Scientist: The target is a PRD domain protein from Erysipelothrix.

Target sequence: MSSSVIQEEGDERMKNQFKVVRAFTHNIVFAQLDKYDYILIGKGIGFDAKSKAVIDEESVTSFYRIQDLDKMSQYEKIVMNTDDQVLLVTEAAIAYAEKTLNYKFDESIHISLLDHINFAIYRYHNRVKMSNFFTEEYYLMYSELYDISKHMVEMINDELDVELPHSEVGSVILHLHAAMHQGKVSNSAFYAQVITASVDFINKRIPEEFTQNSVGKARLITHLKFAFKRSEDNVTLTNPLIDILRERYCEAYEISEDLALMLDQEFNIQLPESEIGYIALHIYNLQHS

Starting minibinder: MKKLTPKEKAKQKAVRNKAGDIMVELMIKGGLLDLPENDMAVEVSKLHVKIFNALLEIVDKEI

Predicted starting complex, target first:
Amino acid sequence: MSSSVIQEEGDERMKNQFKVVRAFTHNIVFAQLDKYDYILIGKGIGFDAKSKAVIDEESVTSFYRIQDLDKMSQYEKIVMNTDDQVLLVTEAAIAYAEKTLNYKFDESIHISLLDHINFAIYRYHNRVKMSNFFTEEYYLMYSELYDISKHMVEMINDELDVELPHSEVGSVILHLHAAMHQGKVSNSAFYAQVITASVDFINKRIPEEFTQNSVGKARLITHLKFAFKRSEDNVTLTNPLIDILRERYCEAYEISEDLALMLDQEFNIQLPESEIGYIALHIYNLQHS
Amino acid sequence: MKKLTPKEKAKQKAVRNKAGDIMVELMIKGGLLDLPENDMAVEVSKLHVKIFNALLEIVDKEI
Repeated sequence: MSSSVIQEEGDERMKNQFKVVRAFTHNIVFAQLDKYDYILIGKGIGFDAKSKAVIDEESVTSFYRIQDLDKMSQYEKIVMNTDDQVLLVTEAAIAYAEKTLNYKFDESIHISLLDHINFAIYRYHNRVKMSNFFTEEYYLMYSELYDISKHMVEMINDELDVELPHSEVGSVILHLHAAMHQGKVSNSAFYAQVITASVDFINKRIPEEFTQNSVGKARLITHLKFAFKRSEDNVTLTNPLIDILRERYCEAYEISEDLALMLDQEFNIQLPESEIGYIALHIYNLQHS
Repeated sequence: MKKLTPKEKAKQKAVRNKAGDIMVELMIKGGLLDLPENDMAVEVSKLHVKIFNALLEIVDKEI
């Protein structure tokens, strides 16, 4: 027996071994690996977990790194007041989304989404009605997140034996989007309202064309999403067609100008003339494709 | 700075209008609206100049 056998036992596939600092609940443990702080999630992993105990990575359902101590304290308060089934399924849904997107969300999602789902379950059991802000246009805008968010809601419904309304898919999309873009959920909700208002405005002006052309509608919604992001970032596209559009395509251009006026007056969004021109092209496409 | 004659002004306006209409057609039916938006803005600007110059060349040869 050579020293290599001893080295192989020391080299055998070292799994991440988390050193327990303390359990928050039977299912949630605050732990450390190397010099980083982690929250570990798993059914029963906190039972008899004492300081200095070791938890293997393969023993947990999921884990995430904590970088902000105020967020850790918020998370502890939430999980201590959350039903274990709600906690575990919500964290499993987040893990599912991270795996499916191959993306690591900002740590705030573990607070914001869990808090939201707690209130959604409360509303469901107490038959509280909420306004639905999520239109077909909103779901088209975030089509890349729709199937994942729908599945997350299905996971929650199945585990908890509830039927959350379809609008919860929209709410989950808000939380995922905010966690991917380091934004606030309130900012995502604001732009959802802006998109809805824009679509309603155009639909009132060209109702038949807008309902009959789903491809053109989706293209317009996608453009609006990026135009609002460019406005936020103070970026302007060039558009050499503005004079031609104003002079020779004036019906579509007027609709776009009126939309820009509404956005300025109601949402304090100032679209540059180049964007008015591109929106006019989208409107004209709806009318003539 | 030369002052264009009424005929020359009318020709340039006709070329400008035709170039613009061709560009709108390319946006709607030529697939330019399907490009990523930064790429679209660049291509629109490049094609507009090329089409305007090509039309102006044709009109000058016709005269």

Colleague: All structures here, and all verdicts on whether binding rises, falls or holds, are computed rather than measured.

Scientist: The first round makes I28L and E37Y. What do the original residues touch?

Colleague: Binder Ile28 rests against target Tyr284 and Asn285, while Glu37, in a loop, hydrogen-bonds to target His223, touches Phe226 and pairs with Arg230. Computed binding goes down sharply. Leu28 keeps both neighbors, but Tyr37 retains only Phe226. The ring may be too bulky, though either substitution could be responsible.

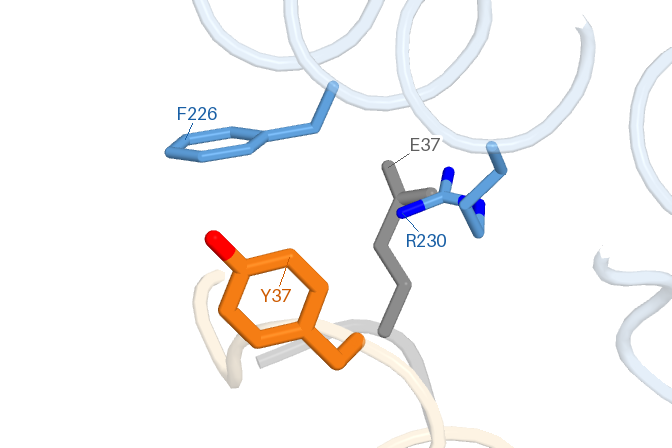
E37Y beside target Phe226 and Arg230, with the old side chain gray, the new one orange and target residues blue. Only one of the repeated predictions is pictured each time, with dashes for its possible hydrogen bonds; the text goes by what most predictions agree on, which may be fewer bonds.

Scientist: What about G20A with A41L?

Colleague: Gly20 grazes target Ile244, and Ala41 meets Leu237. Predicted binding is much weaker. Ala20 presses against Ile244 and Leu41 adds Tyr278, but binder Arg16 and Asn17 lose their contacts. Extra bulk may lever the first helix away.

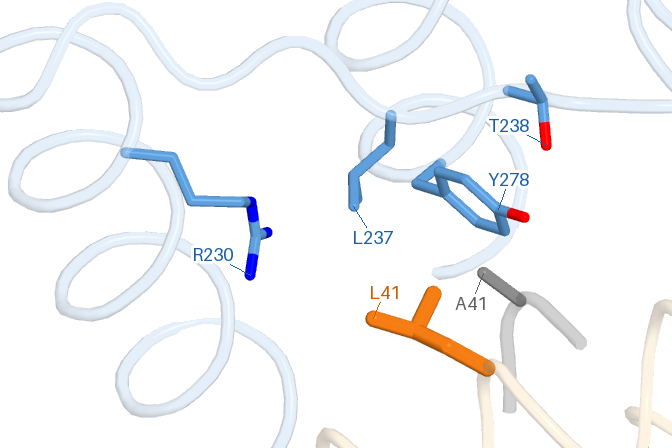
A41L with target Arg230, Leu237, Thr238 and Tyr278.

Scientist: And V24R with E37D?

Colleague: Val24 sits among target Tyr249, Leu281 and Tyr284, and Glu37 reaches His223, Phe226 and Arg230. This variant is predicted to bind better and becomes the current lead. Arg24 hydrogen-bonds to Tyr249, while Asp37 keeps only Phe226. The binder shifts, bringing its Leu33 against target Leu281 and its Leu35 against Tyr278, which may explain the gain.

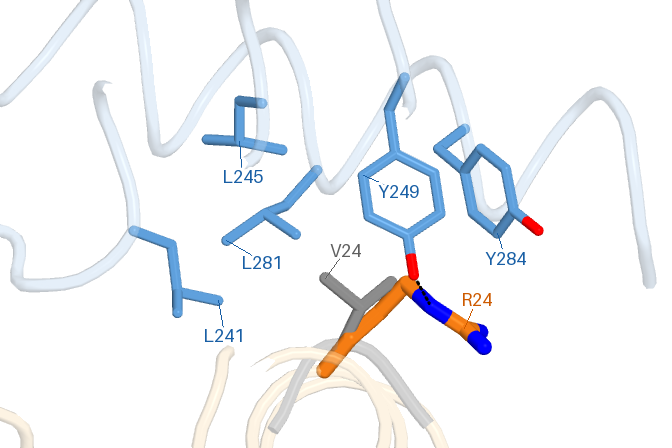
V24R with target Tyr249, Leu281 and Tyr284.

Scientist: How do L33S and V42I fare on that background?

Colleague: Leu33, in the second helix, covers target Leu281 and His282; Val42 skims Val235 through Leu237. Computed binding goes far down. Ile42 touches Val235, and Ser33 has just a backbone hydrogen bond to His282. Losing hydrophobic cover over Leu281 is a plausible cause.

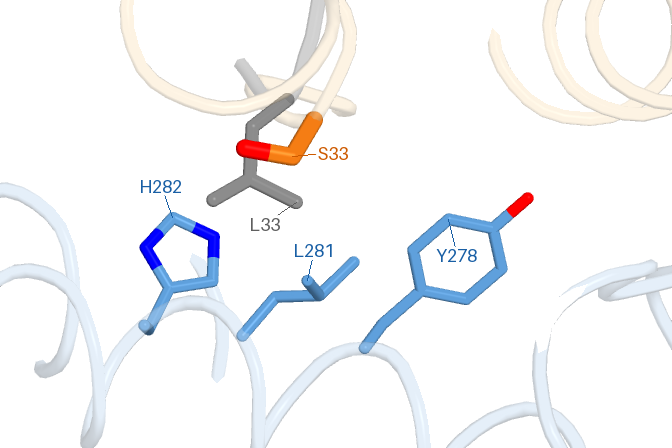
L33S with target Tyr278, Leu281 and His282.

Scientist: Suppose we make R16K and D21A?

Colleague: Arg16 touches target Ile244 and pairs with Glu247. Asp21 forms a salt bridge with Arg248 and a hydrogen bond with Tyr249. Predicted binding is far weaker, and the binder cannot be placed reliably. Lysine preserves the charge, so I suspect the missing Asp21 carboxylate more.

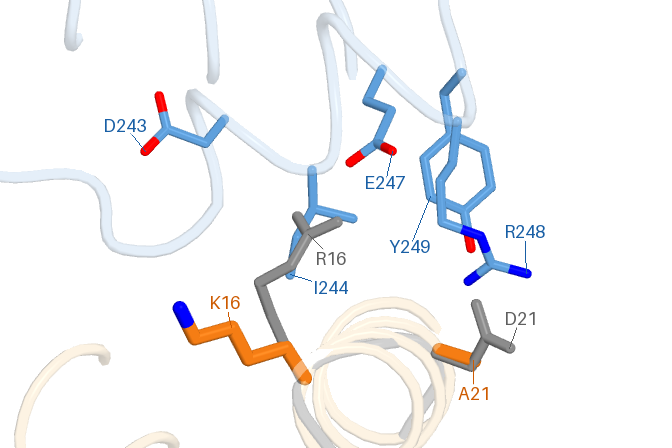
R16K and D21A laid onto the earlier pose, near target Ile244, Glu247, Arg248 and Tyr249.

Scientist: What happens with R24K and M27G?

Colleague: Arg24 contacts target Tyr249 and Tyr284, and Met27 lies across Tyr278 and Leu281. The pair is predicted to bind much worse, with no trustworthy arrangement. Glycine removes a hydrophobic side chain and tends to loosen helices, although Lys24 may contribute.

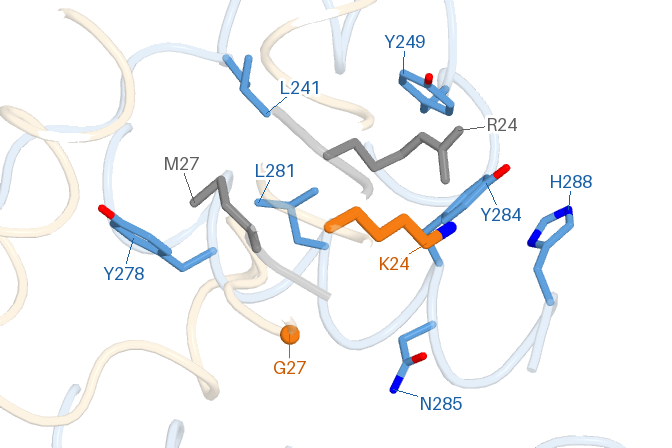
R24K and M27G laid onto the earlier pose, near target Tyr249, Tyr278, Leu281 and Tyr284.

Scientist: And L33I with P36L?

Colleague: Leu33 covers target Leu281 and His282, while Pro36 hardly reaches Arg230. Computed binding goes up, making this the current lead. Ile33 adds Tyr278. Leu36 nestles against Leu237 and Tyr278, with a backbone hydrogen bond to Arg230. Together they probably bury this hydrophobic patch more fully.

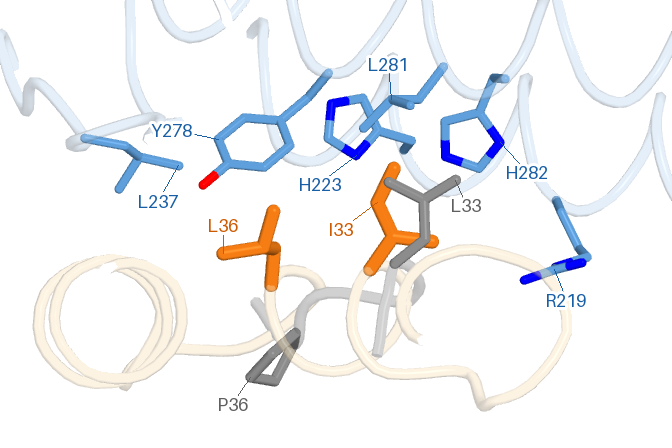
L33I and P36L with target Leu237, Tyr278, Leu281 and His282.

Scientist: What do N17D and H48A do?

Colleague: Asn17 leans on target Arg248. His48, in the third helix, touches Pro240 and hydrogen-bonds to Tyr278. Predicted binding is much weaker, and the placement becomes uncertain. Alanine may leave a gap, but without dependable contacts the cause stays open.

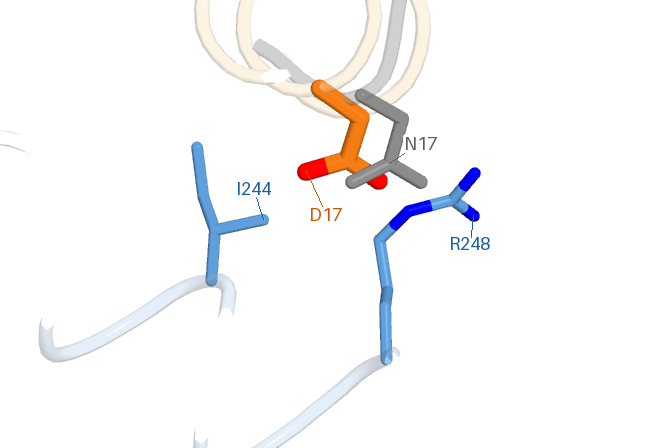
N17D laid onto the earlier pose, near target Ile244 and Arg248.

Scientist: How about R16E and A41E?

Colleague: Arg16 contacts target Ile244 and Glu247; Ala41 lies against Arg230 and Leu237. Computed binding goes down. Glu16 loses the salt bridge and may repel Glu247. Glu41 keeps the same neighbors but brings bulk and charge beside a leucine, probably a poor match.

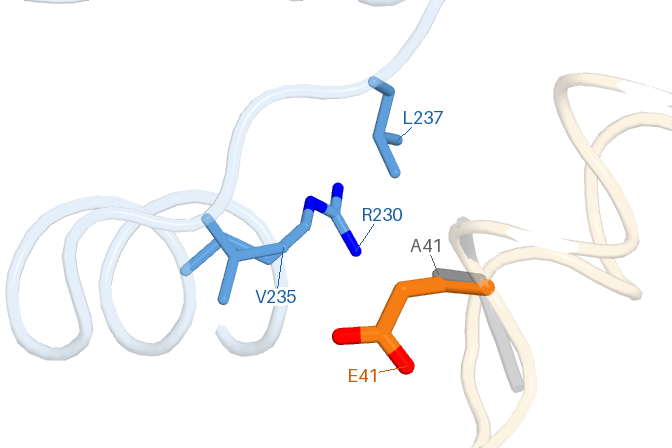
A41E with target Arg230, Val235 and Leu237.

Scientist: And R24V, restoring the original residue, with D37N?

Colleague: Arg24 engages target Tyr249 and Tyr284, and Asp37 touches Thr222 and Phe226. Predicted binding is stronger, so this becomes the current lead. Val24 gives up the hydrogen bond to Tyr249 but regains Leu281, while Asn37 keeps the same partners without a charge. Either could help, and the earlier gain may not have depended on arginine.

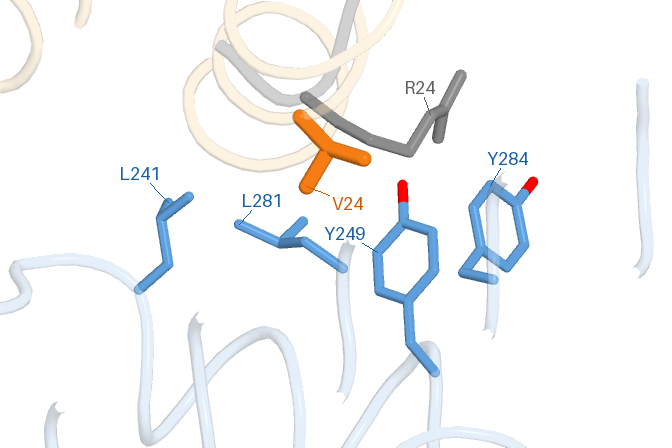
R24V with target Leu241, Tyr249, Leu281 and Tyr284.

Scientist: What about M23E and S45P?

Colleague: Met23 meets target Leu241. Ser45 touches Leu237 and hydrogen-bonds to Thr238 through both backbone and side chain. This design is predicted to bind far worse. Pro45 still touches Thr238 but loses those bonds, and Glu23 puts a charge against Leu241. Both look costly, and proline may also distort the third helix.

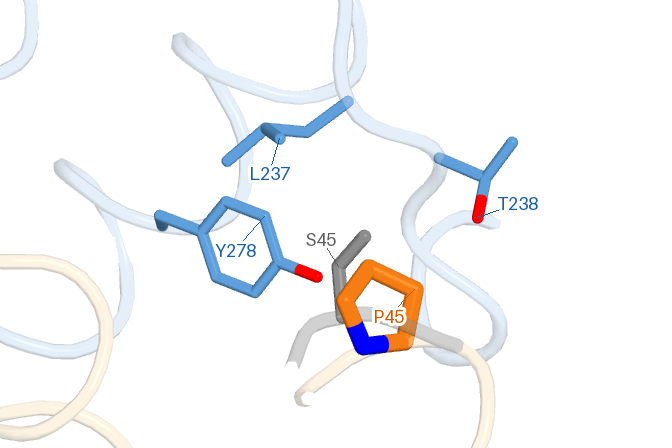
S45P with target Leu237, Thr238 and Tyr278.

Scientist: Then D21S with L36K?

Colleague: Asp21 bonds with target Arg248 and Tyr249, and Leu36 lies against Leu237 and Tyr278. Computed binding goes down steeply. Ser21 makes neither bond. Lys36 keeps the backbone bond to Arg230 but trades its hydrophobic partners for Phe226. Two anchors seem to be lost at once.

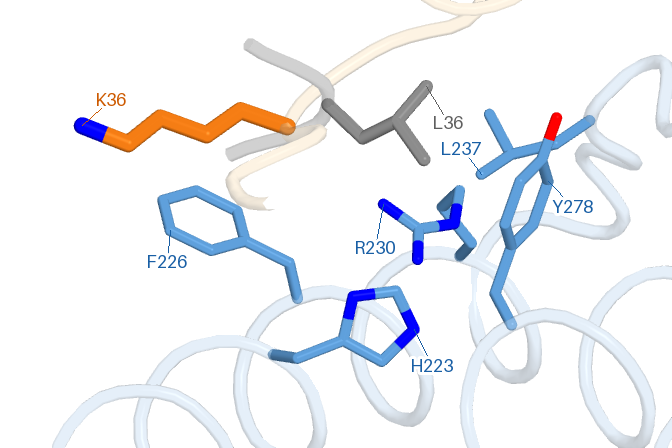
L36K with target Phe226, Arg230, Leu237 and Tyr278.

Scientist: And N37E with H48L?

Colleague: Asn37 touches target Thr222 and Phe226, while His48 now only brushes Pro240 and Tyr278. Predicted binding is about the same, and the current lead stays. Glu37 recovers the hydrogen bond to His223, and Leu48 sits more snugly against Pro240 and Tyr278. The contacts don't explain why no gain follows.

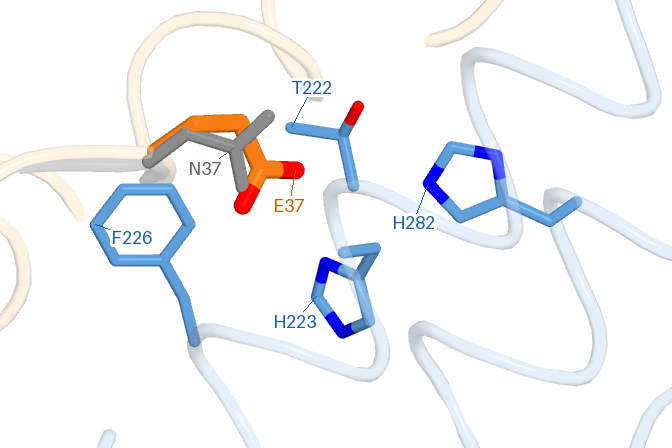
N37E with target Thr222, His223, Phe226 and His282.

Scientist: What about G31K and K46Y?

Colleague: Gly31, in a loop, is at the fringe of target Arg219, and Lys46 at the fringe of Thr238. Computed binding is essentially unchanged, so neither is kept. Lys31 stays peripheral and Tyr46 settles against Thr238. These edge positions probably matter little.

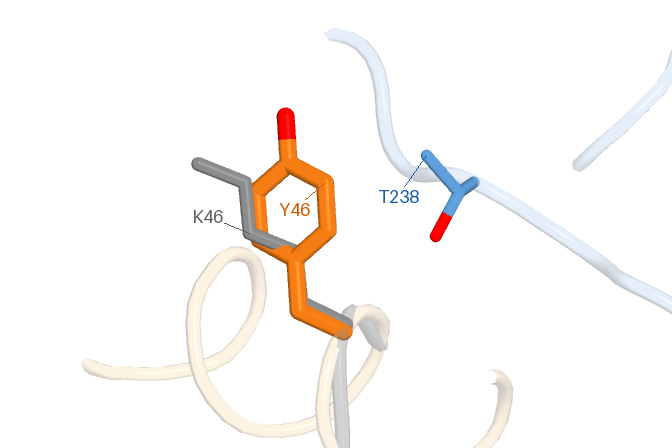
K46Y beside target Thr238.

Scientist: How do V24H and S45R fare?

Colleague: Val24 fits among target Tyr249, Leu281 and Tyr284, and Ser45 bonds to Thr238. The variant is predicted to bind much worse, and no reliable complex emerges. Arginine may be too large for the serine's place, or histidine's rigid ring may fit poorly between the tyrosines.

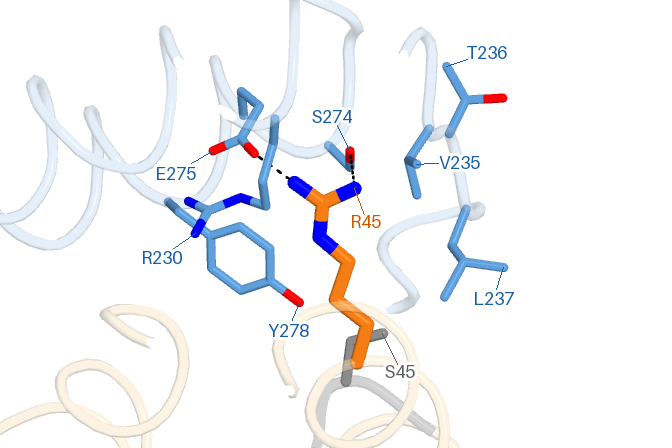
S45R near target Arg230, Leu237, Thr238 and Tyr278.

Scientist: And D21E with A41V?

Colleague: Asp21 holds target Arg248 and Tyr249, and Ala41 meets Leu237. Predicted binding is weaker. Glu21 loses both bonds despite keeping the charge, suggesting that length matters. Val41 adds Arg230, but binder Ser45 loses bonds to Thr238, perhaps through crowding.

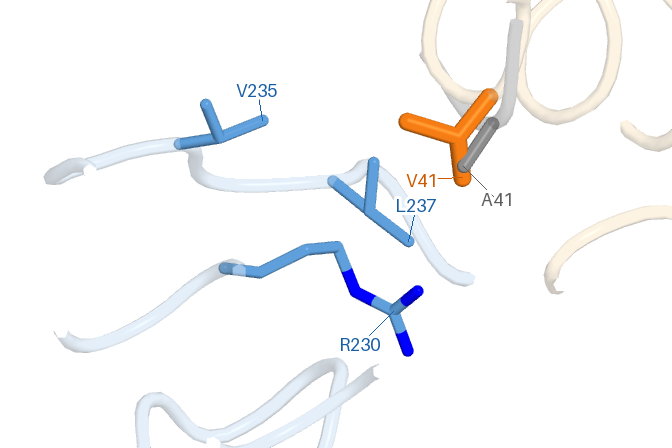
A41V with target Arg230, Val235 and Leu237.

Scientist: Which design comes out best overall?

Colleague: The one from round ten, predicted to bind far better than the start, with a confidently modelled interface. Its net substitutions are L33I, P36L and E37N.

Final sequence: MKKLTPKEKAKQKAVRNKAGDIMVELMIKGGLIDLLNNDMAVEVSKLHVKIFNALLEIVDKEI

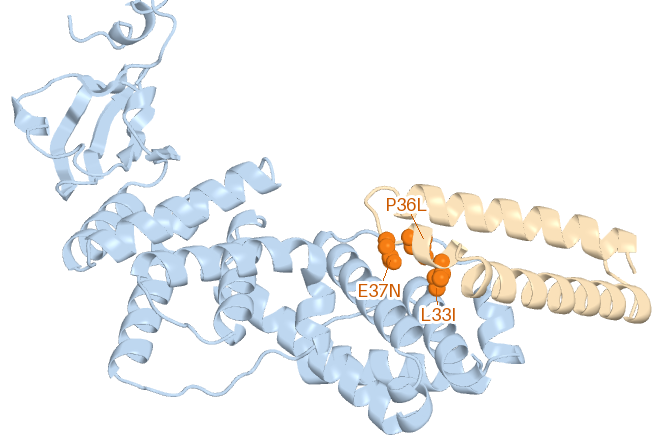
The final complex, with the target pale blue, the binder pale orange and side chains differing from the start as orange spheres.

Scientist: So what does this target want from a binder?

Colleague: Substitutions came in pairs, so individual roles are inferred. The predictions favor a hydrophobic center: binder Val24, Met27, Ile28, Ile33 and Leu36 over target Leu237, Tyr249, Tyr278, Leu281 and Tyr284, with Met23 and Phe52 on Leu241. They also favor short polar anchors, Asp21 for target Arg248 and Tyr249, and Ser45 for Thr238. Binder Asp34 pairs with target Arg219, though it was never varied. Position 37 accepts Asn, Asp or Glu, and positions 31 and 46 seem tolerant.

The predictions argue against enlarging binder Gly20 or Ala41, replacing Asp21 or Ser45, stripping the hydrophobic side chains at 27 or 33, or putting charge at 23 or 36.